The target is the penicillin-binding protein activator LpoB, from Pseudomonadota.

Target sequence: MKTLLAHPVLRLMCLITVLSGCAVTDRVHNRSASPEARWAVLTLENTTTTPMAGARAEAVARALLHTLGVKEVVRPPAPARDALFDPAPAADTEAAIHWARSAGVRYLLTGTVDEWQYKVGVDGEPAVGLALHIIDVDDGSTVWTGVGARTGWGRDSLAAVAQTLIKSLLAPVVR

Starting nanobody (each chain is numbered sequentially, with no antibody scheme): QVQLQESGGGLVQPGGSLRLSCAASGTTSRLSFLGWYRQAPGKERELVASIAPDGSTKYAESVEGRFTISRDNVKNTLYLQMNSLKPEDTAMYYCRDFFRSSWGQGTQVTVSS

Here is the predicted structure of the unmutated complex.
């Protein structure tokens, strides 16, 4: 038995260190959000210097809702809403809820992207940080908030790291 | 790409009325979810009124009962009828399709005696 294999605490600590940039907080204020309901995803507010980070995060989140069993995800009327520009700020929540209600949407996924970059350095590891909110369109309340960050390996894409992070945040609440 | 152009602003006395218009130009894409926003100097842009594809409307509390948003689908034009105007309604007014994100130059509304 090699000494390295005889110290599982060291292996666990190395794993924990790799995940140390990932924080998942599940603040369930009301209830879970049913995958049987109609959902929509808005482009996340981009607080980074990376162009289009909000739209890229939206695309990953939309795909993941389907893999988590959400049967209907409504696409906003202009998914190519001028791909050269970030979408309107998330501060427009009243407009978003008004649209979502008119489209028969029950749950609206929104949030912010706080990190979306390959880290500076030779290895250039992809790093993603974001906060997600699920709004119940019927009453305008936030039913859930999740916050997290994740750093991948040097060969991982930003999209792959984002997929892992968003899935870890959403899977417990989409039931 | 759809461009939106606002018109109909001007100077009006308190209690007066104006009708703002917003016309689509550029592509022939239909407008879907429309709103009027306003911005006074030094203040944040705020949503004043919105109209959804199903025709439902919503208004900011400060303008409800005085302003009416409407849409002409044949002309592809958005309107804001502004009645009982007050000095605090003085602002640059913008129309916008919420999902198509371009801001126009706006049209100035000034309410003073």
């Amino acid at each position: 038995m090699k000494t390295l294999l005889a110290h599982p605490v060291l292996r666990l600590m190395c794993l924990i260190t790799v995940l140390s940039g990932c924080a998942v907080t599940d603040r369930v204020h009301n209830r879970s959000a049913s995958p049987e309901a109609r959902w929509a995803v808005l482009t996340l507010e981009n607080t980074t210097t990376t162009p289009m980070a909000g739209a890229r995060a939206e695309a990953v989140a939309r795909a993941l809702l389907h893999t988590l069993g959400v049967k209907e995800v409504v696409r906003p009327p202009a998914p190519a809403r001028d791909a050269l520009f970030d979408p309107a700020p998330a501060a427009d929540t009243e407009a978003a809820i008004h649209w979502a209600r008119s489209a028969g949407v029950r749950y609206l996924l929104t949030g912010t992207v706080d990190e979306w970059q390959y880290k500076v350095g030779v290895d250039g590891e992809p790093a993603v940080g974001l906060a997600l909110h699920i709004i119940d369109v019927d009453d305008g309340s936030t039913v859930w908030t999740g916050v997290g960050a994740r750093t991948g390996w040097g060969r991982d894409s930003l999209a792959a790291v984002a997929q892992t992070l968003i899935k870890s945040l959403l899977a417990p609440v989409v039931r | 790409q759809v461009q939106l152009q606002e018109s109909g602003g001007g100077l009006v006395q308190p209690g007066g009325s104006l009708r703002l218009s917003c016309a689509a130009s550029g592509t022939t894409s239909r407008l879907s979810f429309l709103g009027w926003y306003r911005q006074a100097p030094g203040k944040e842009r705020e949503l004043v009124a919105s109209i959804a594809p199903d025709g439902s409307t919503k208004y900011a509390e400060s303008v409800e009962g005085r302003f009416t948003i409407s849409r002409d689908n044949v002309k592809n034009t958005l309107y804001l009828q502004m009645n009982s105007l007050k000095p605090e309604d003085t602002a640059m007014y913008y129309c916008r399709d919420f999902f198509r994100s371009s801001w126009g130059q706006g049209t100035q509304v000034t309410v003073s005696s």

All structures and binding effects here are computed predictions, not laboratory measurements.

If Ser56→Lys is introduced in the binder, the predicted verdict for binding is a large impairment. Ser56, in CDR2, hydrogen bonds to the target's helical His98 through both its backbone and its side chain. With lysine, the nanobody has no reliable modelled placement. A long, charged side chain probably cannot reproduce the close fit of a small hydroxyl, so the working design remains the starting sequence.

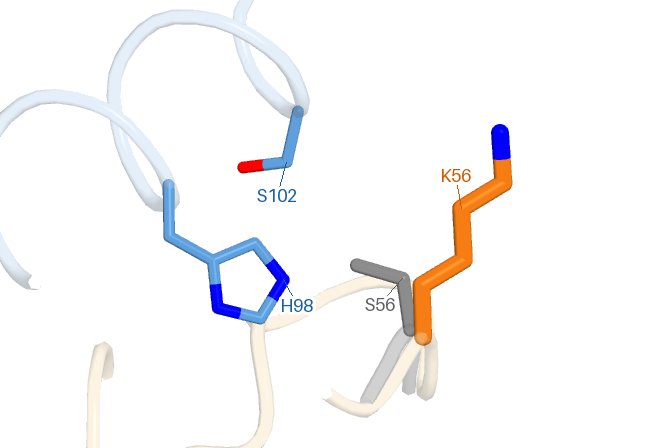
Ser56→Lys beside target His98 and Ser102, with the old side chain in gray, the new one in orange and target residues in blue. Dashes in these pictures mark polar contacts in a single prediction; a bond that most other predictions lack is treated as absent in the text.

Phe33→Tyr is predicted to weaken binding sharply. The binder's Phe33, in CDR1, rests against Ala95, His98 and Trp99 on the target helix. Tyrosine adds only a hydroxyl, yet the model can no longer settle on a binding arrangement. This suggests a snug, largely nonpolar site with no room or partner for that group, and the phenylalanine stays.

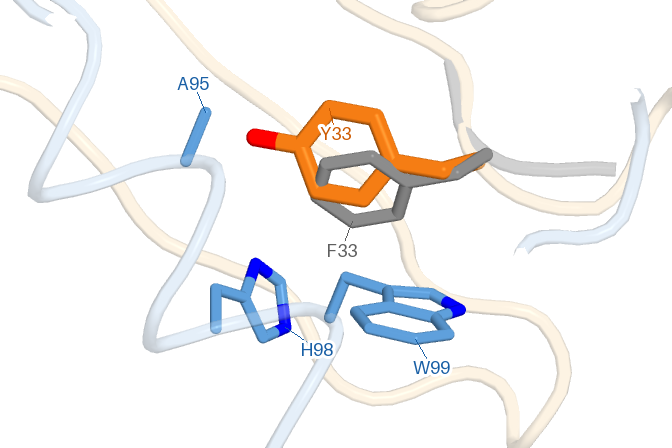
Phe33→Tyr laid onto the earlier design's pose, with target Ala95, His98 and Trp99.

The computed binding verdict for Ser50→Gly is much worse. The binder's Ser50, in CDR2, supplies another hydrogen bond to target His98. Glycine has no side chain to make it, and the variant finds no convincing position on the target. Losing the hydroxyl is the likely cause, though added backbone flexibility could contribute. Ser50 is kept.

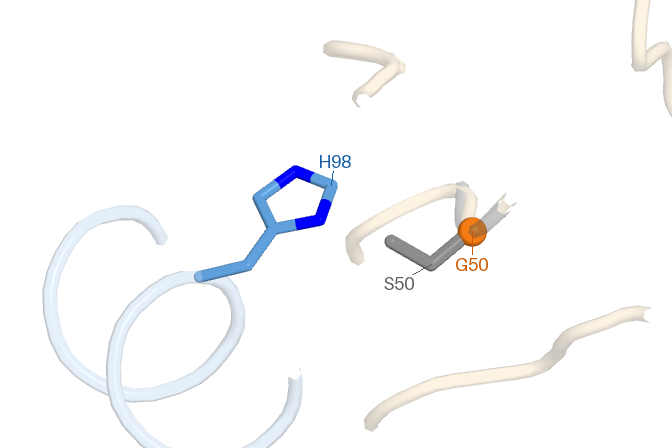
Ser50→Gly laid onto the earlier design's pose, with target His98.

With Ser101→Arg, predicted binding improves over the working design. The binder's Ser101, in CDR3, only grazes target Phe85 and Asp86. The arginine lies against Arg81 in a target loop, hydrogen bonds to that residue through its own backbone, and also hydrogen bonds to the backbone of target Asp86. Its length and hydrogen bond donors probably let it use a surface that serine hardly reaches. This substitution joins the working design.

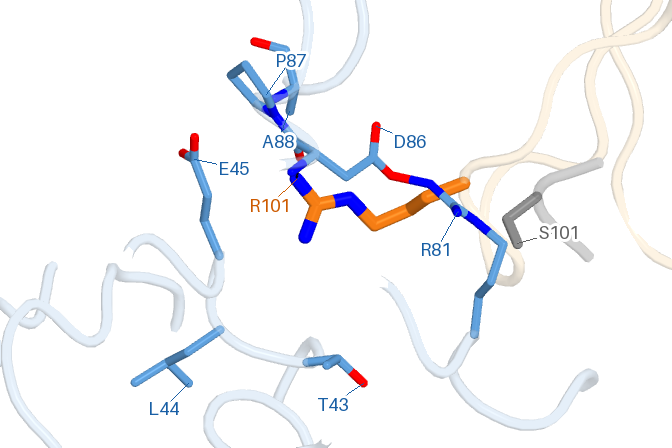
Ser101→Arg with nearby target residues, including Thr43, Glu45, Arg81 and Asp86.

If that new residue is changed again, Arg101→Asn, binding is expected to suffer badly. The binder's arginine engages target Arg81 and Asp86, whereas the asparagine variant cannot be placed with confidence. Asparagine can also donate hydrogen bonds, so polarity alone seems insufficient, and reach or positive charge may be what counts. That does not explain why the original serine supports a modelled complex. The arginine stays.

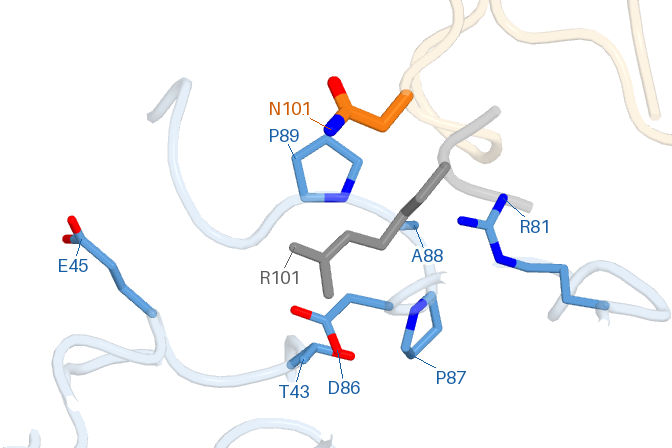
Arg101→Asn with nearby target residues, including Thr43, Glu45, Arg81 and Asp86.

In the calculations, Phe98→Lys weakens binding greatly. The binder's Phe98, in CDR3, covers Asp92, Ala95 and Ala96 on the target helix, and with lysine no dependable complex emerges. Pairing a lysine with the aspartate might look attractive, but the binder's Arg96 already forms a salt bridge there. The two alanines probably need a nonpolar neighbour, and the lysine is dropped.

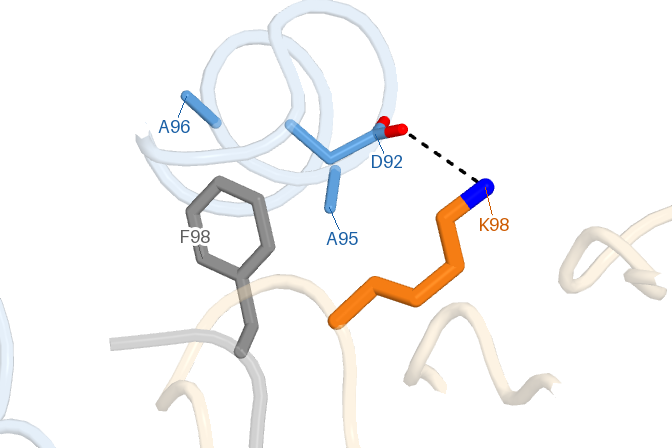
Phe98→Lys with target Asp92, Ala95 and Ala96.

For Thr57→Leu, the predicted verdict is worse binding. This CDR2 residue of the binder has only a glancing contact with target His98, whether it is threonine or leucine, so the contacts do not explain the loss. Threonine may help hold its binder neighbours, Ser56 and Lys58, in position against the histidine. The working design keeps it.

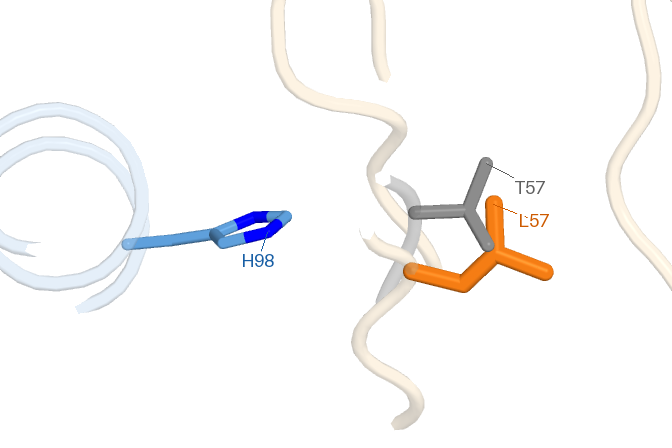
Thr57→Leu with target His98.

With Phe33→Glu, modelled binding falls far below that of the working design. The binder loses the ring that sits on target Ala95, His98 and Trp99, and no trustworthy arrangement replaces the old one. Burying a carboxylate there would mean stripping away its water for little return. As with tyrosine, the site appears to resist a polar group, so Phe33 remains.

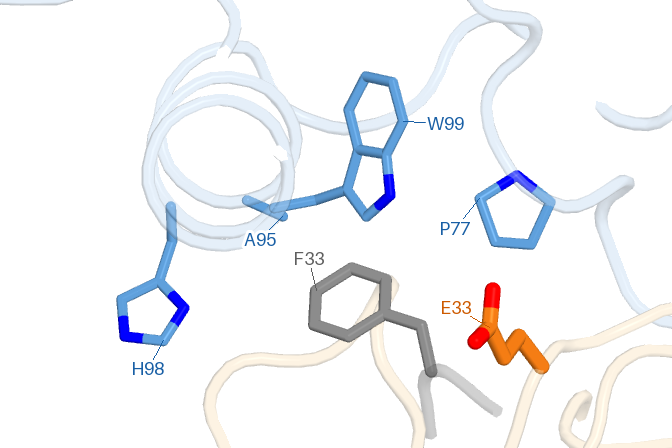
Phe33→Glu with target Pro77, Ala95, His98 and Trp99.

If Ser50→Tyr goes into the binder, the prediction is a severe impairment. Serine hydrogen bonds to target His98, while the tyrosine variant has no well-defined position on the target. Tyrosine has a hydroxyl too, but carries it much farther out on a bulky ring. Taken with the glycine result, this suggests that the position needs a hydroxyl at short range, and serine is retained.

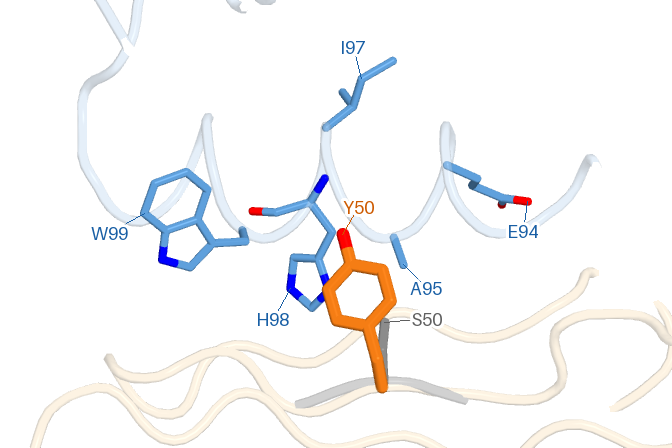
Ser50→Tyr laid onto the earlier design's pose, with target Glu94, Ala95, Ile97, His98 and Trp99.

Phe99→Arg is computed to weaken binding by a wide margin. The binder's Phe99, in CDR3, nestles against the target's loop residues Pro76 and Pro77 and its helical Trp99. With arginine, the model gives no credible complex. Proline and tryptophan rings make good partners for an aromatic side chain, and a flexible, charged one is probably a poor filler for the space between them. Phe99 stays.

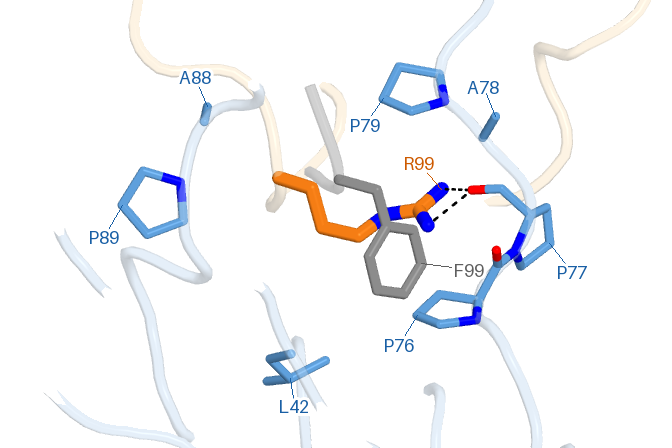
Phe99→Arg with nearby target residues, including Leu42, Pro76 and Pro77.

The expected binding verdict for Asp54→Val is far worse. The binder's Asp54, in CDR2, leans on Ser102 of the target helix, and the valine variant cannot be positioned reliably. That modest contact hardly accounts for so large an effect. Aspartate often stabilizes tight turns, so a branched, nonpolar replacement may distort the loop that presents Ser56 to the target. The aspartate is kept.

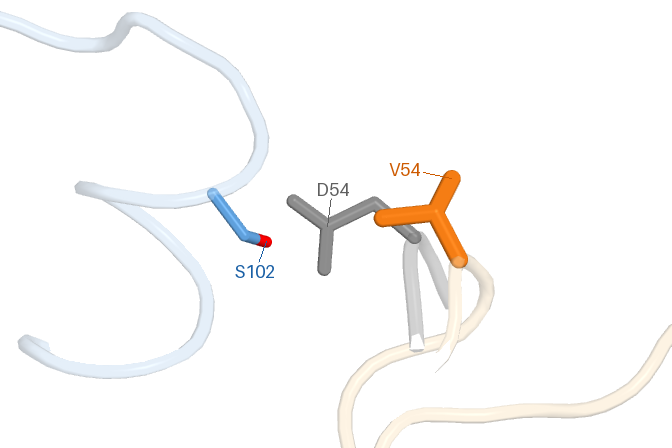
Asp54→Val laid onto the earlier design's pose, with target Ser102.

With Phe33→Gln, predicted binding deteriorates steeply against the working design. The binder again gives up its ring against target Ala95, His98 and Trp99, and its placement becomes uncertain. Glutamine is neutral, so the glutamate result is unlikely to be just about charge. Tyrosine, glutamate and glutamine all bring polar atoms to a site that seems to prefer a plain hydrophobic ring, and Phe33 is retained.

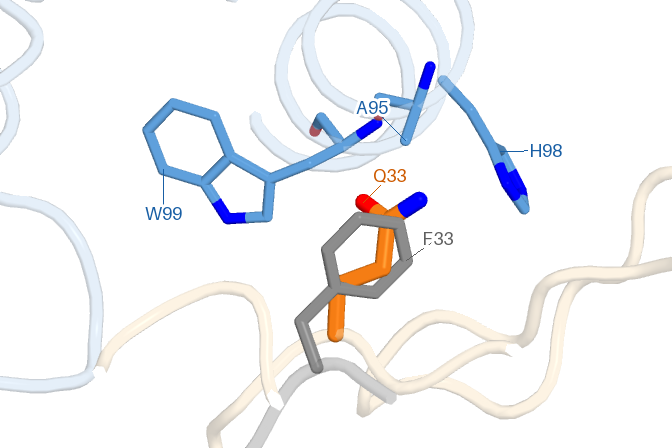
Phe33→Gln laid onto the earlier design's pose, with target Ala95, His98 and Trp99.

If Phe98→Ile is introduced, the predicted verdict is an improvement in binding. The binder's phenylalanine touches target Asp92, Ala95 and Ala96, while isoleucine rests on Ala95 alone, so extra contact is not the explanation. A more compact nonpolar side chain may let CDR3 sit more comfortably against the helix. Alongside the lysine result, this suggests that hydrophobic character matters here and an aromatic ring is optional. Ile98 joins Arg101 in the working design.

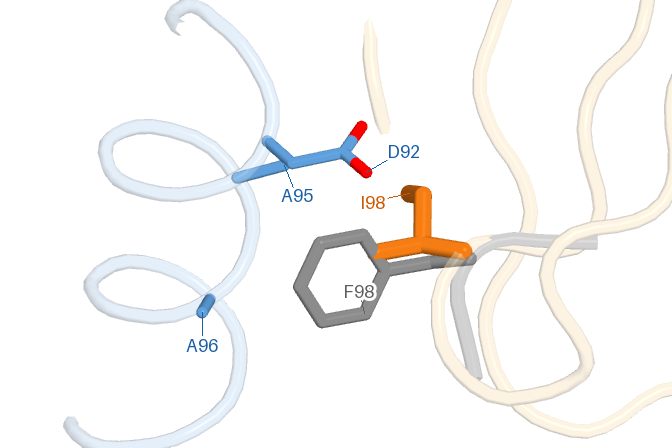
Phe98→Ile with target Asp92, Ala95 and Ala96.

Arg30→Glu is predicted to weaken binding heavily. The binder's Arg30, in CDR1, has no lasting contact with the target, yet the glutamate variant yields no convincing complex. Direct contacts offer no explanation. Reversing the charge might alter the shape of CDR1 or the longer-range electrostatics between the proteins. Arg30 stays.

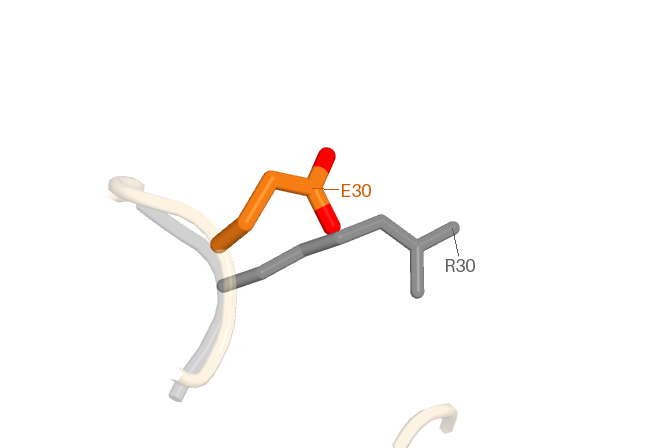
Arg30→Glu laid onto the earlier design's pose, with no target residue close enough to be drawn.

The modelled binding verdict for Ser32→Asp is worse. In the working design, the binder's Ser32, in CDR1, just brushes target Pro77, and aspartate sits more firmly against it. Elsewhere, binder Arg96 gains packing against target Asp92, and binder Ile98 against target Asp92 and Ala96. These gains do not explain the decline, but placing a carboxylate against a nonpolar proline may cost more than they return. The serine is kept.

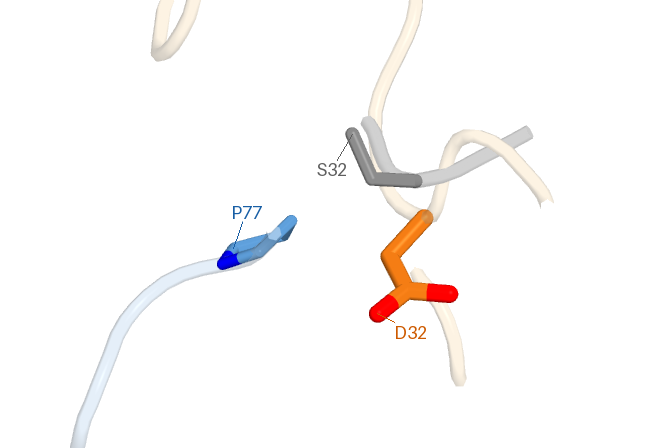
Ser32→Asp with target Pro77.

The best design overall carries Phe98→Ile + Ser101→Arg. It is predicted to bind far better than the starting nanobody, with moderate confidence in the modelled interface.

Final sequence: QVQLQESGGGLVQPGGSLRLSCAASGTTSRLSFLGWYRQAPGKERELVASIAPDGSTKYAESVEGRFTISRDNVKNTLYLQMNSLKPEDTAMYYCRDIFRRSWGQGTQVTVSS

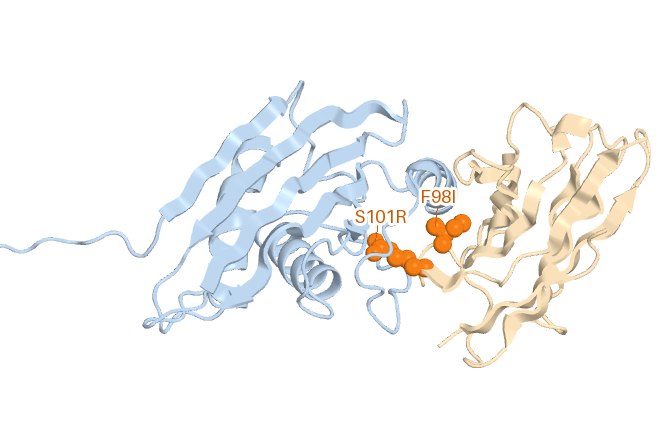
The whole final complex, with the target in pale blue, the binder in pale orange and the side chains that differ from the start as orange spheres.

The predictions favor a binder that covers the target helix from Ala91 to Ser102 and reaches the loops beside it. The nonpolar centre calls for phenylalanine at binder position 33, against target Ala95, His98 and Trp99, and another at 99, against target Leu42, Pro76, Pro77 and Trp99. Position 98 does best with a compact hydrophobic side chain on target Ala95, isoleucine being the best of those tried.

Around that centre, the models favor short hydroxyl side chains at binder positions 50 and 56 to hydrogen bond with target His98. Target Asp92 takes a hydrogen bond from framework Tyr37 and a salt bridge from CDR3 Arg96, though neither binder residue was varied. Arginine is preferred at binder position 101. In the final model it hydrogen bonds to the backbone of target Thr43 and lies against Pro79, so its exact partners are less certain than the preference itself.

The predictions argue against polar or charged replacements at binder positions 33, 98 and 99, against enlarging either hydrogen-bonding serine or removing the hydroxyl at 50, and against asparagine at 101. At the binder's margins, they favor keeping Arg30, Ser32, Asp54 and Thr57 over the replacements tried, even though these residues touch the target lightly or not at all.